Biochemist: The target is a putative secreted protein from Desulfobaculum xiamenense.

Target sequence: MRAASSNAARTTARTMDGSMRKHVLRQSDDGKTVNIALGDELLLHLAENPTTGYGWEFSSPLEATGVSLLYDTFEPPTSRNDGAGGLRILTLRAQKKGQTILKLAYRRPWEREEDTPMRITFTLNIM

Starting minibinder: MELAEAIEELRQFLEWMRKTFQRLFQEFREQGVDEEVLFRFREGFREASREGQELLRRLEAEEAQ

Structure prediction before any mutation:
Amino acid sequence: MRAASSNAARTTARTMDGSMRKHVLRQSDDGKTVNIALGDELLLHLAENPTTGYGWEFSSPLEATGVSLLYDTFEPPTSRNDGAGGLRILTLRAQKKGQTILKLAYRRPWEREEDTPMRITFTLNIM
Amino acid sequence: MELAEAIEELRQFLEWMRKTFQRLFQEFREQGVDEEVLFRFREGFREASREGQELLRRLEAEEAQ
């Protein structure tokens, strides 16, 4: 005995899990391990002053890390008299389960990487 | 021209590009070019430099075959 009428009921349960979490990390989170779920977003809020020539870059290709870059934006400071410059926001999406390491260096692209004044590292557990 | 000589010319061209970019960036900063434009300029150079260095590495590997 076969029932042929159940297609409409089957499709309604799929989207109750619409939740996606966003995780914000800053320079002060250097060295931390973050647990994130597949499909979550990771937002790196990093201070950057482009007039110095220094900027944040990933130390290895993201293709090897299990995350992908969604957006790369720079927001100028809202107050011109603060000395911190603006905010670089790098928005990443978790694409593969596993543990991976994100490394970034604050450098000028015309200088050698060894000469960077700052490096940061985040460990990601993508579940 | 031999491959080794062409590779050396490419290496020298990439070094000239690096020095020239540094001078232009400093000049635009001194002239008060907007921060977002400087940001985009630096990012454009970073990508071009990365690709040029990758090409150089691949050619050097072919020479050593």

Structural biologist: All structures and binding outcomes here are computed, not measured.

Biochemist: The first variant is F25Y+E35Y. Binder Phe25, in helix 1, rests against the target's Gly53 and Trp110, and Glu35, in helix 2, against target Thr51. Does it gain or lose affinity?

Structural biologist: It gains predicted affinity and becomes the baseline. Tyr25 keeps both contacts and adds a hydrogen bond to the backbone of target Pro50, while Tyr35 covers the target's Pro50, Thr51 and Pro77. Aromatic rings suit proline-rich surfaces, though either edit could be responsible.

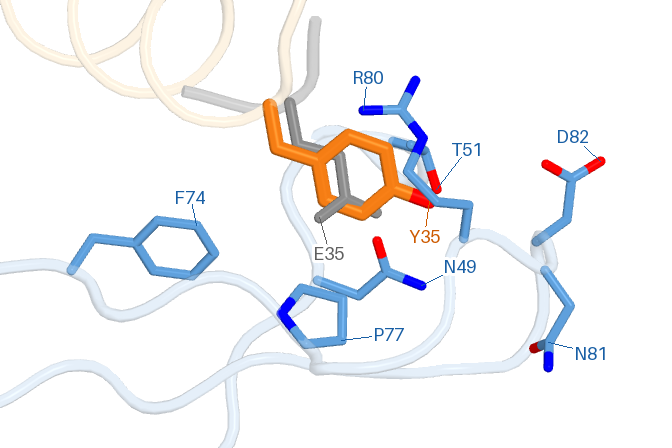
E35Y near target Thr51, Phe74 and Pro77, with the old side chain gray, the new one orange and target residues blue. Throughout, dashed lines are the polar contacts of just the one model drawn; the description keeps to bonds found in a majority of the models.

Biochemist: E2T changes the binder's N-terminal loop, where Glu2 has no lasting target contact. What affinity change is expected?

Structural biologist: None to speak of, so the baseline stays. Thr2 doesn't engage the target either, which probably explains it.

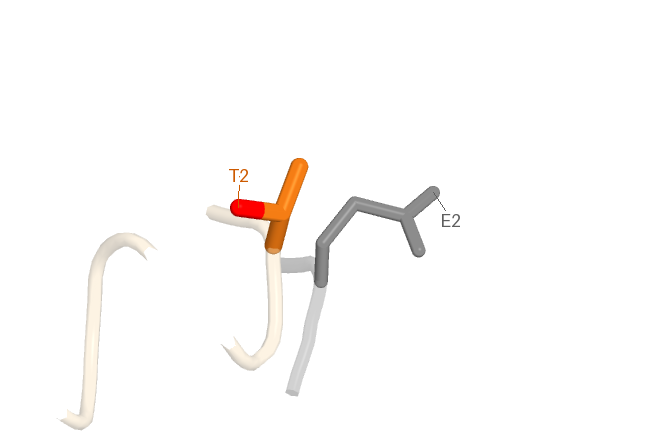
E2T, with no target residue close enough to draw.

Biochemist: F39Y+R42Q is in helix 2. Binder Phe39 touches target Pro50, Phe74 and Arg88. Binder Arg42 forms a salt bridge with target Glu48, hydrogen-bonds to the Tyr54 backbone and lies against Pro109. Is it worth pursuing?

Structural biologist: No, predicted binding is far worse. The binder shifts, Tyr39 leaves target Phe74 and Arg88 and bonds to Glu48, and Gln42 only meets target Gly53. Losing arginine's charge and reach is a plausible cause.

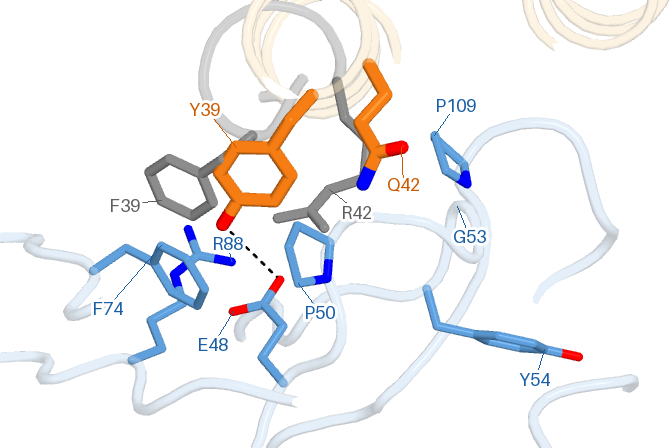
R42Q and F39Y near target Glu48, Tyr54 and Phe74.

Biochemist: In F45I, the binder's helix 2 loses a ring that sits against Pro109 and Trp110 in a target loop. Does affinity rise or fall?

Structural biologist: It falls sharply in the prediction. Ile45 touches the same pair, but binder Phe21 loses target Trp110. In this setting, the smaller side chain may support the packing around that tryptophan less well.

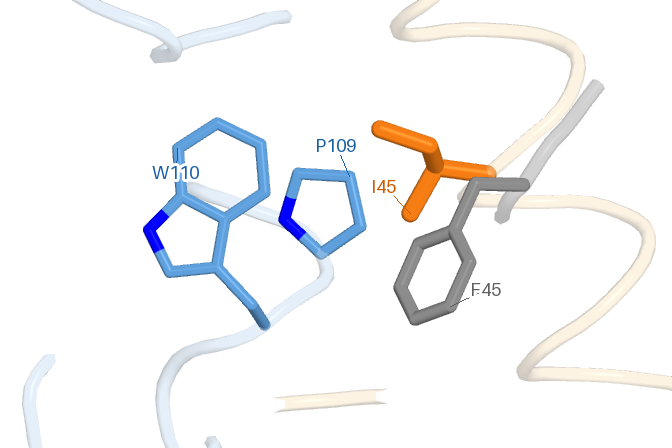
F45I beside target Pro109 and Trp110.

Biochemist: L38Q replaces a leucine in binder helix 2 that only grazes target Pro50. What change do you expect?

Structural biologist: A predicted decrease. Gln38 reaches target Thr51, and binder Tyr35 picks up target Pro76, so the contacts don't explain it. Perhaps a polar amide is costly in a partly buried spot.

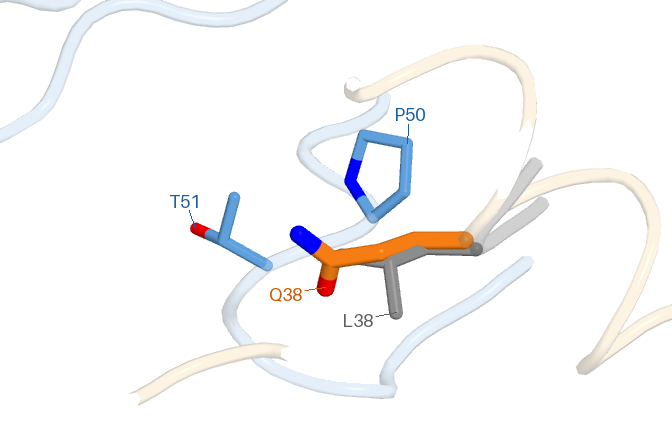
L38Q beside target Pro50 and Thr51.

Biochemist: Y25W+Y35E+F39A+R42F replaces both binder tyrosines around target Pro50, the ring against target Phe74 and the arginine paired with target Glu48. Is it worth following up?

Structural biologist: No, it is predicted to bind far worse. No reliable binding arrangement emerges, so I can't describe new contacts. Probably too many anchors disappear together.

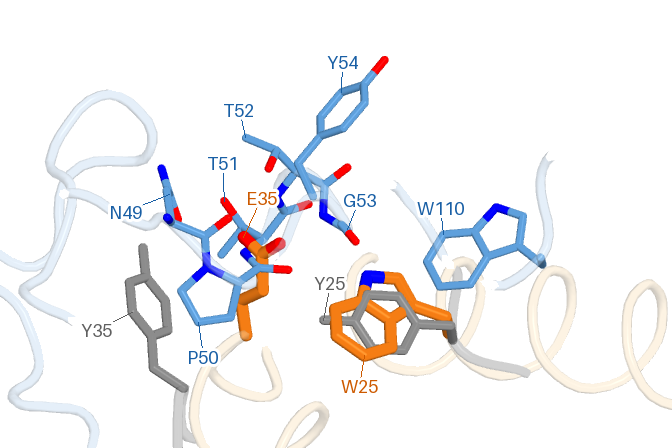
Y35E and Y25W, laid onto the earlier design's pose, near target Pro50, Thr51 and Trp110.

Biochemist: W16H changes a tryptophan in binder helix 1 with no consistent target contact. Is affinity gained or lost?

Structural biologist: Neither; predicted affinity is conserved, and the baseline stands. His16 also stays clear of the target, so this position seems to matter little to the interface.

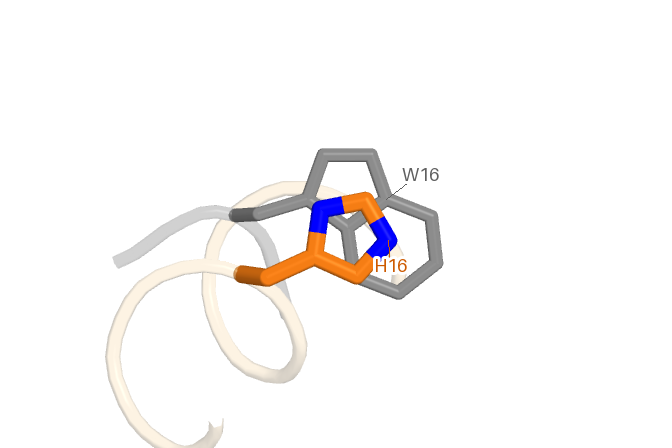
W16H, with no target residue near enough to show.

Biochemist: R29V shortens a side chain in binder helix 1 that leans on target Thr51. What is the expected effect on affinity?

Structural biologist: A predicted increase, making this the baseline. Val29 still touches Thr51. Binder Tyr35 gains target Phe74, while binder Phe39 lets go of target Pro50. A compact nonpolar group may fit the threonine's methyl better than a flexible, charged one.

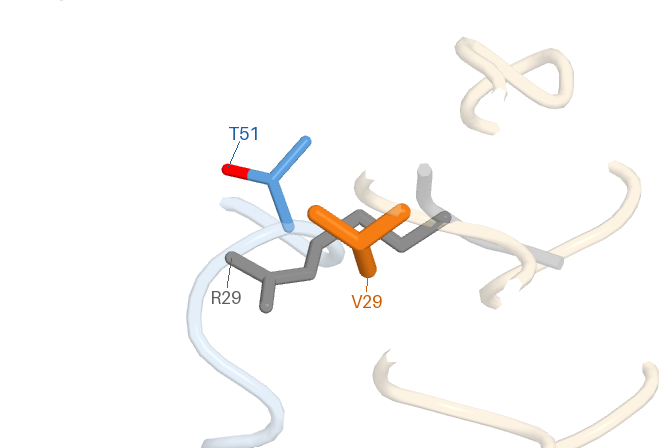
R29V beside target Thr51.

Biochemist: Consider Q22K+Y35D+E43S+F45I. Binder Gln22 and Phe45 touch target Trp110, and Tyr35 covers target Pro50, Thr51 and Phe74. Binder Glu43 pairs with Arg88 but lies near Asp72, both on target strands. Does it merit pursuing?

Structural biologist: No, modelled binding is much weaker. Lys22 and Ile45 still reach the tryptophan, but Asp35 hardly meets its patch and Ser43 loses the salt bridge. Aspartate seems a poor cover for that largely nonpolar surface, and I45's edit has already hurt on its own.

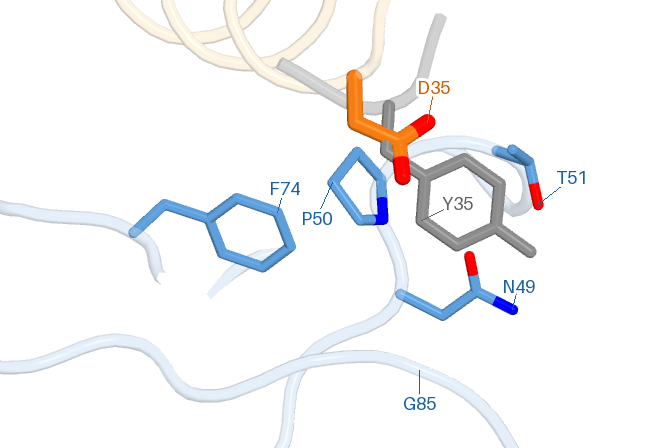
Y35D near target Pro50, Thr51 and Phe74.

Biochemist: Y35P+E43L replaces that same binder tyrosine and the glutamate paired with target Arg88. Does it gain or lose?

Structural biologist: It loses predicted affinity. Pro35 keeps target Pro50 and Phe74 but not Thr51, and Leu43 lies against target Asp72 with no salt bridge. Binder Phe45 also loses target Trp110. Less coverage and the missing charge pair could both contribute.

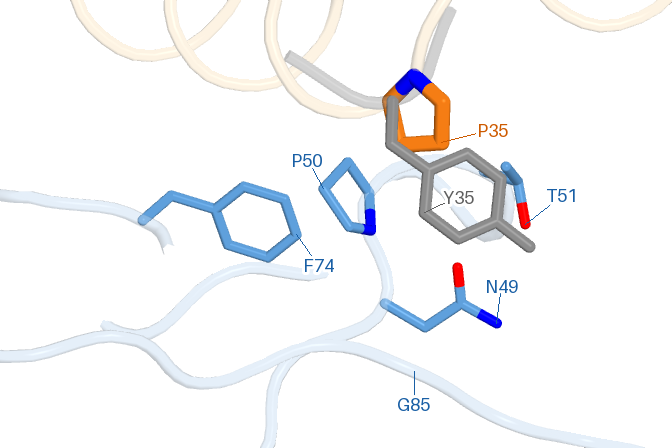
Y35P near target Pro50, Thr51 and Phe74.

Biochemist: In R18A+F39L+E43S+R46Q, binder Arg18 starts against target Trp110, Phe39 against target Phe74 and Arg88, Glu43 paired with that arginine, and Arg46 against target Glu57 and Pro109. What change is expected?

Structural biologist: A decrease in computed affinity. Ala18 still touches Trp110, and Gln46 hydrogen-bonds to Glu57. Leu39 meets target Pro50 and Phe74, but neither it nor Ser43 holds target Arg88, which may outweigh the new bond.

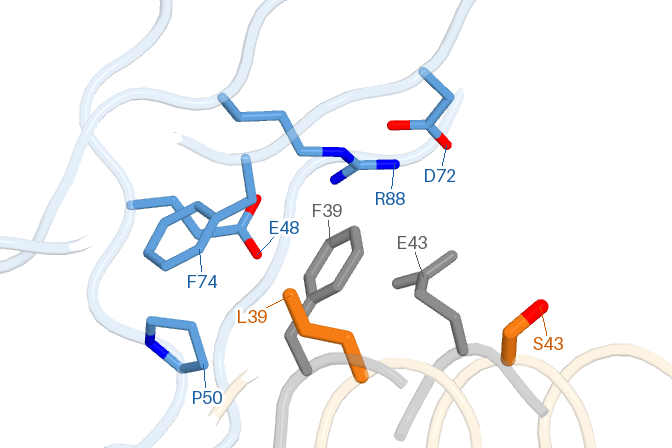
F39L and E43S near target Asp72, Phe74 and Arg88.

Biochemist: Y35F+L38F+R42K+F45Y runs along binder helix 2. Tyr35 and Leu38 share target Thr51, Arg42 bonds to target Glu48 and Tyr54, and Phe45 meets target Pro109 and Trp110. Is this one to pursue?

Structural biologist: No, predicted binding is far poorer. Phe35 slides toward target Pro76 and Pro77, Phe38 has no stable contact, and Tyr45 keeps its partners. Lys42 retains the salt bridge but loses the backbone bond to Tyr54. Charge alone may not replace arginine's hydrogen-bonding geometry, though the other edits cloud that.

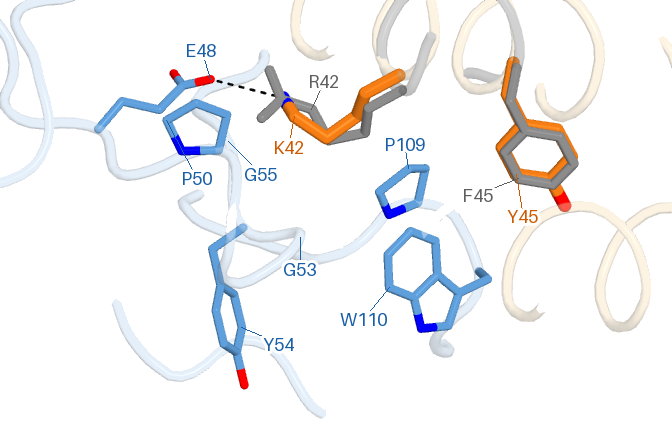
R42K and F45Y near target Glu48, Tyr54, Pro109 and Trp110.

Biochemist: Q22Y+Y25Q+Y35T+F39K changes binder Gln22, on target Trp110, and the rings covering target Pro50, Gly53 and Phe74. Which way does affinity go?

Structural biologist: Steeply down in the prediction, with no trustworthy pose to read contacts from. Trading those rings for polar side chains probably removes much of the hydrophobic interface.

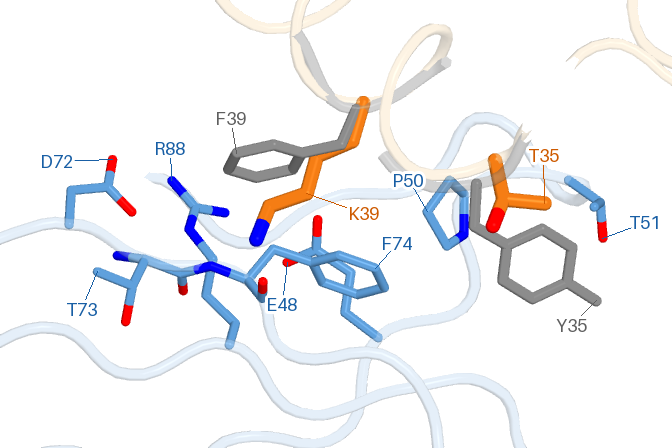
Y35T and F39K, laid onto the earlier design's pose, near target Pro50, Phe74 and Arg88.

Biochemist: Next is E2T+Q22K+F45I+S49M. Binder Glu2 and Ser49 have no regular target contact, Gln22 touches target Trp110, and Phe45 touches both it and Pro109. What do you expect for affinity?

Structural biologist: A predicted increase, and all these edits enter the baseline. Thr2 stays free, Lys22 and Ile45 keep the old contacts, and Met49, in helix 2, brushes target Pro109. Binder Glu15 gains a salt bridge to target Arg112, and binder Arg18 bonds to the backbone of target Glu111, despite nearing Arg107. F45I hurt alone, so context matters. Methionine might fill space the ring vacates, but no variant isolates it.

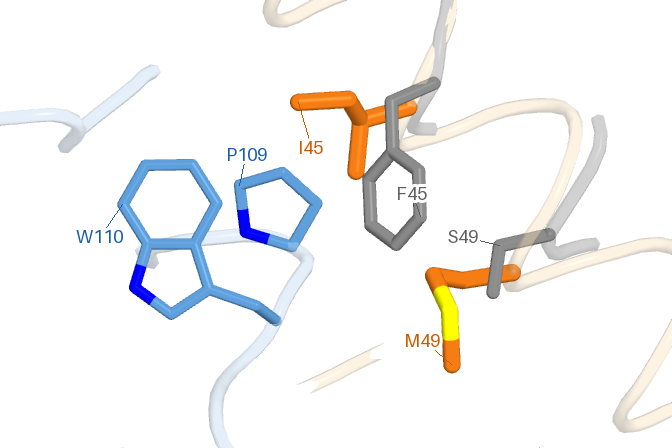
F45I and S49M beside target Pro109 and Trp110.

Biochemist: Y35I+F39L+R42L+E43H replaces the binder rings on target Pro50 and Phe74, plus the residues paired with target Glu48 and Arg88. Is it worth taking further?

Structural biologist: No, it binds worse in the model. Ile35 keeps only target Pro50, Leu39 meets that proline and Phe74, Leu42 lies on target Pro109 and Trp110, and His43 disengages. Nonpolar packing apparently doesn't repay the lost salt bridges.

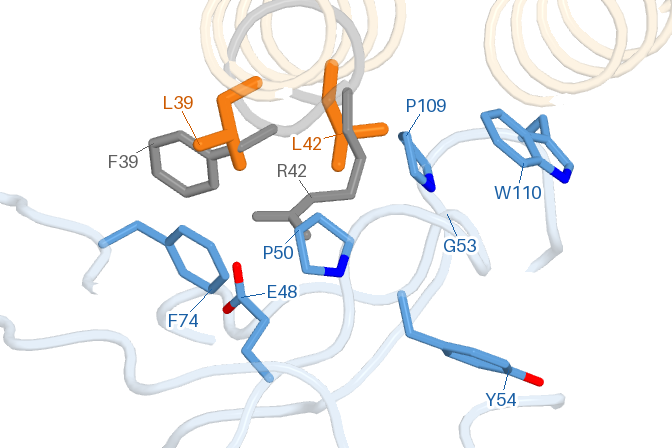
R42L and F39L near target Glu48, Phe74, Pro109 and Trp110.

Biochemist: With Y35Q+R42I, the binder gives up the ring on target Pro50, Thr51 and Pro77, and the arginine bonded to target Glu48 and Tyr54. Is that a gain or a loss?

Structural biologist: A large predicted loss. Gln35 hydrogen-bonds to target Thr51, and Ile42 touches it and Gly53. The pose moves, and binder Tyr25 loses its bond to target Pro50. The replaced residues probably help hold the helices in register.

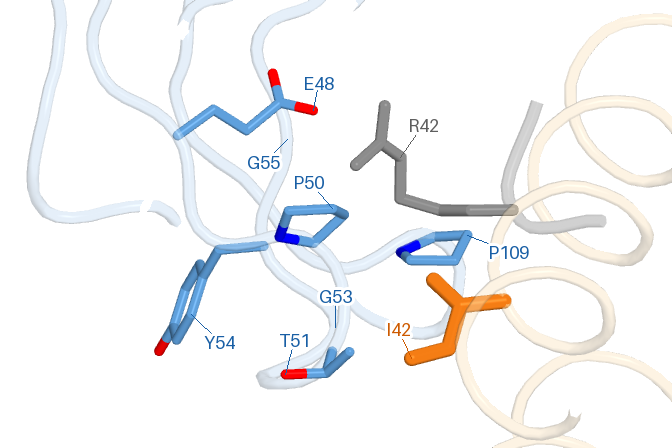
R42I near target Glu48, Gly53 and Tyr54.

Biochemist: Y35M+E36G+R42H+R46S alters binder Tyr35 and Glu36, on target Pro77 and Pro76 respectively, and Arg42 and Arg46, now paired with target Glu48 and Glu57. How should affinity change?

Structural biologist: It is predicted to drop greatly. Met35 still covers the target's Pro50 and Pro77, Gly36 skims Phe74, His42 bonds to the Gly53 backbone, and Ser46 keeps only Pro109. Both target glutamates lose their salt bridges, a likely cost, and glycine may loosen the helix.

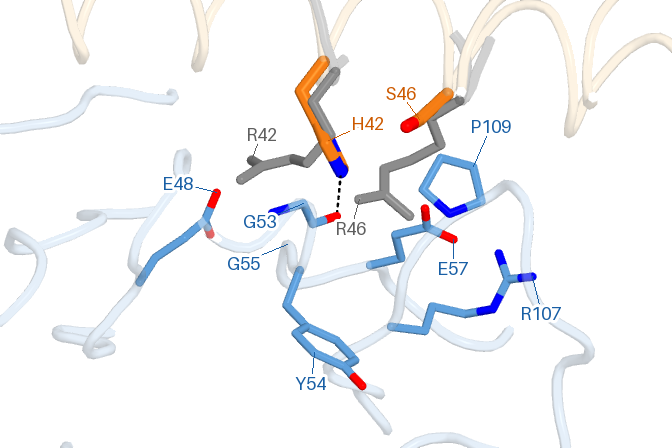
R42H and R46S near target Glu48, Glu57 and Pro109.

Biochemist: F21V+Y25M is in binder helix 1. Both original rings touch target Trp110, and Tyr25 also contacts target Gly53 and bonds to Pro50. Is it worth pursuing?

Structural biologist: No, predicted binding is far weaker. Val21 and Met25 still reach Trp110, but the Pro50 bond is gone and binder Ile45 loses target Pro109 and Trp110. The rings seem to support the whole cluster.

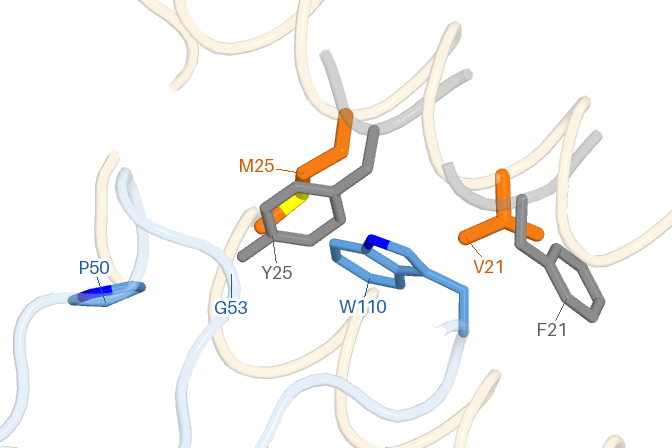
Y25M and F21V near target Pro50, Gly53 and Trp110.

Biochemist: Which design is best overall?

Structural biologist: The one carrying E2T+Q22K+F25Y+R29V+E35Y+F45I+S49M. It is predicted to bind far better than the start, with a confidently modelled interface.

Final sequence: MTLAEAIEELRQFLEWMRKTFKRLYQEFVEQGVDYEVLFRFREGIREAMREGQELLRRLEAEEAQ

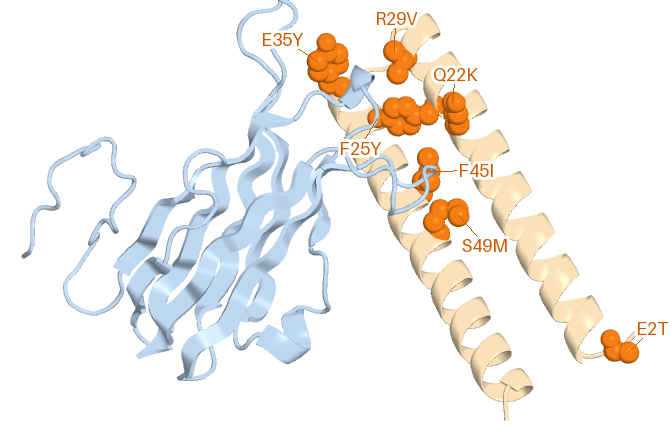
The whole final complex, with the target pale blue, the binder pale orange and side chains that differ from the start as orange spheres.

Biochemist: What does this target want from a binder?

Structural biologist: The predictions favor covering two largely nonpolar patches. Around target Pro109 and Trp110, they favor rings at binder positions 21 and 25, with Tyr25 also bonding to the backbone of target Pro50. Position 45 needs a hydrophobic side chain, and isoleucine succeeds only in the combination containing Met49. Around target Pro50, Thr51, Phe74 and Pro77, they favor the binder's Tyr35 and Phe39, flanked by nonpolar Val29 and Leu38.

They also favor matched charges: binder Arg42 with target Glu48 and the Tyr54 backbone, binder Glu43 with target Arg88, binder Arg46 with target Glu57, and binder Glu15 with target Arg112. Every variant replacing Arg42 fares worse, although each includes other edits. Binder positions 2 and 16 look tolerant. The predictions argue against shrinking the rings at 21, 25, 35 and 39, putting polar side chains over the nonpolar patches, or giving up salt bridges for extra packing.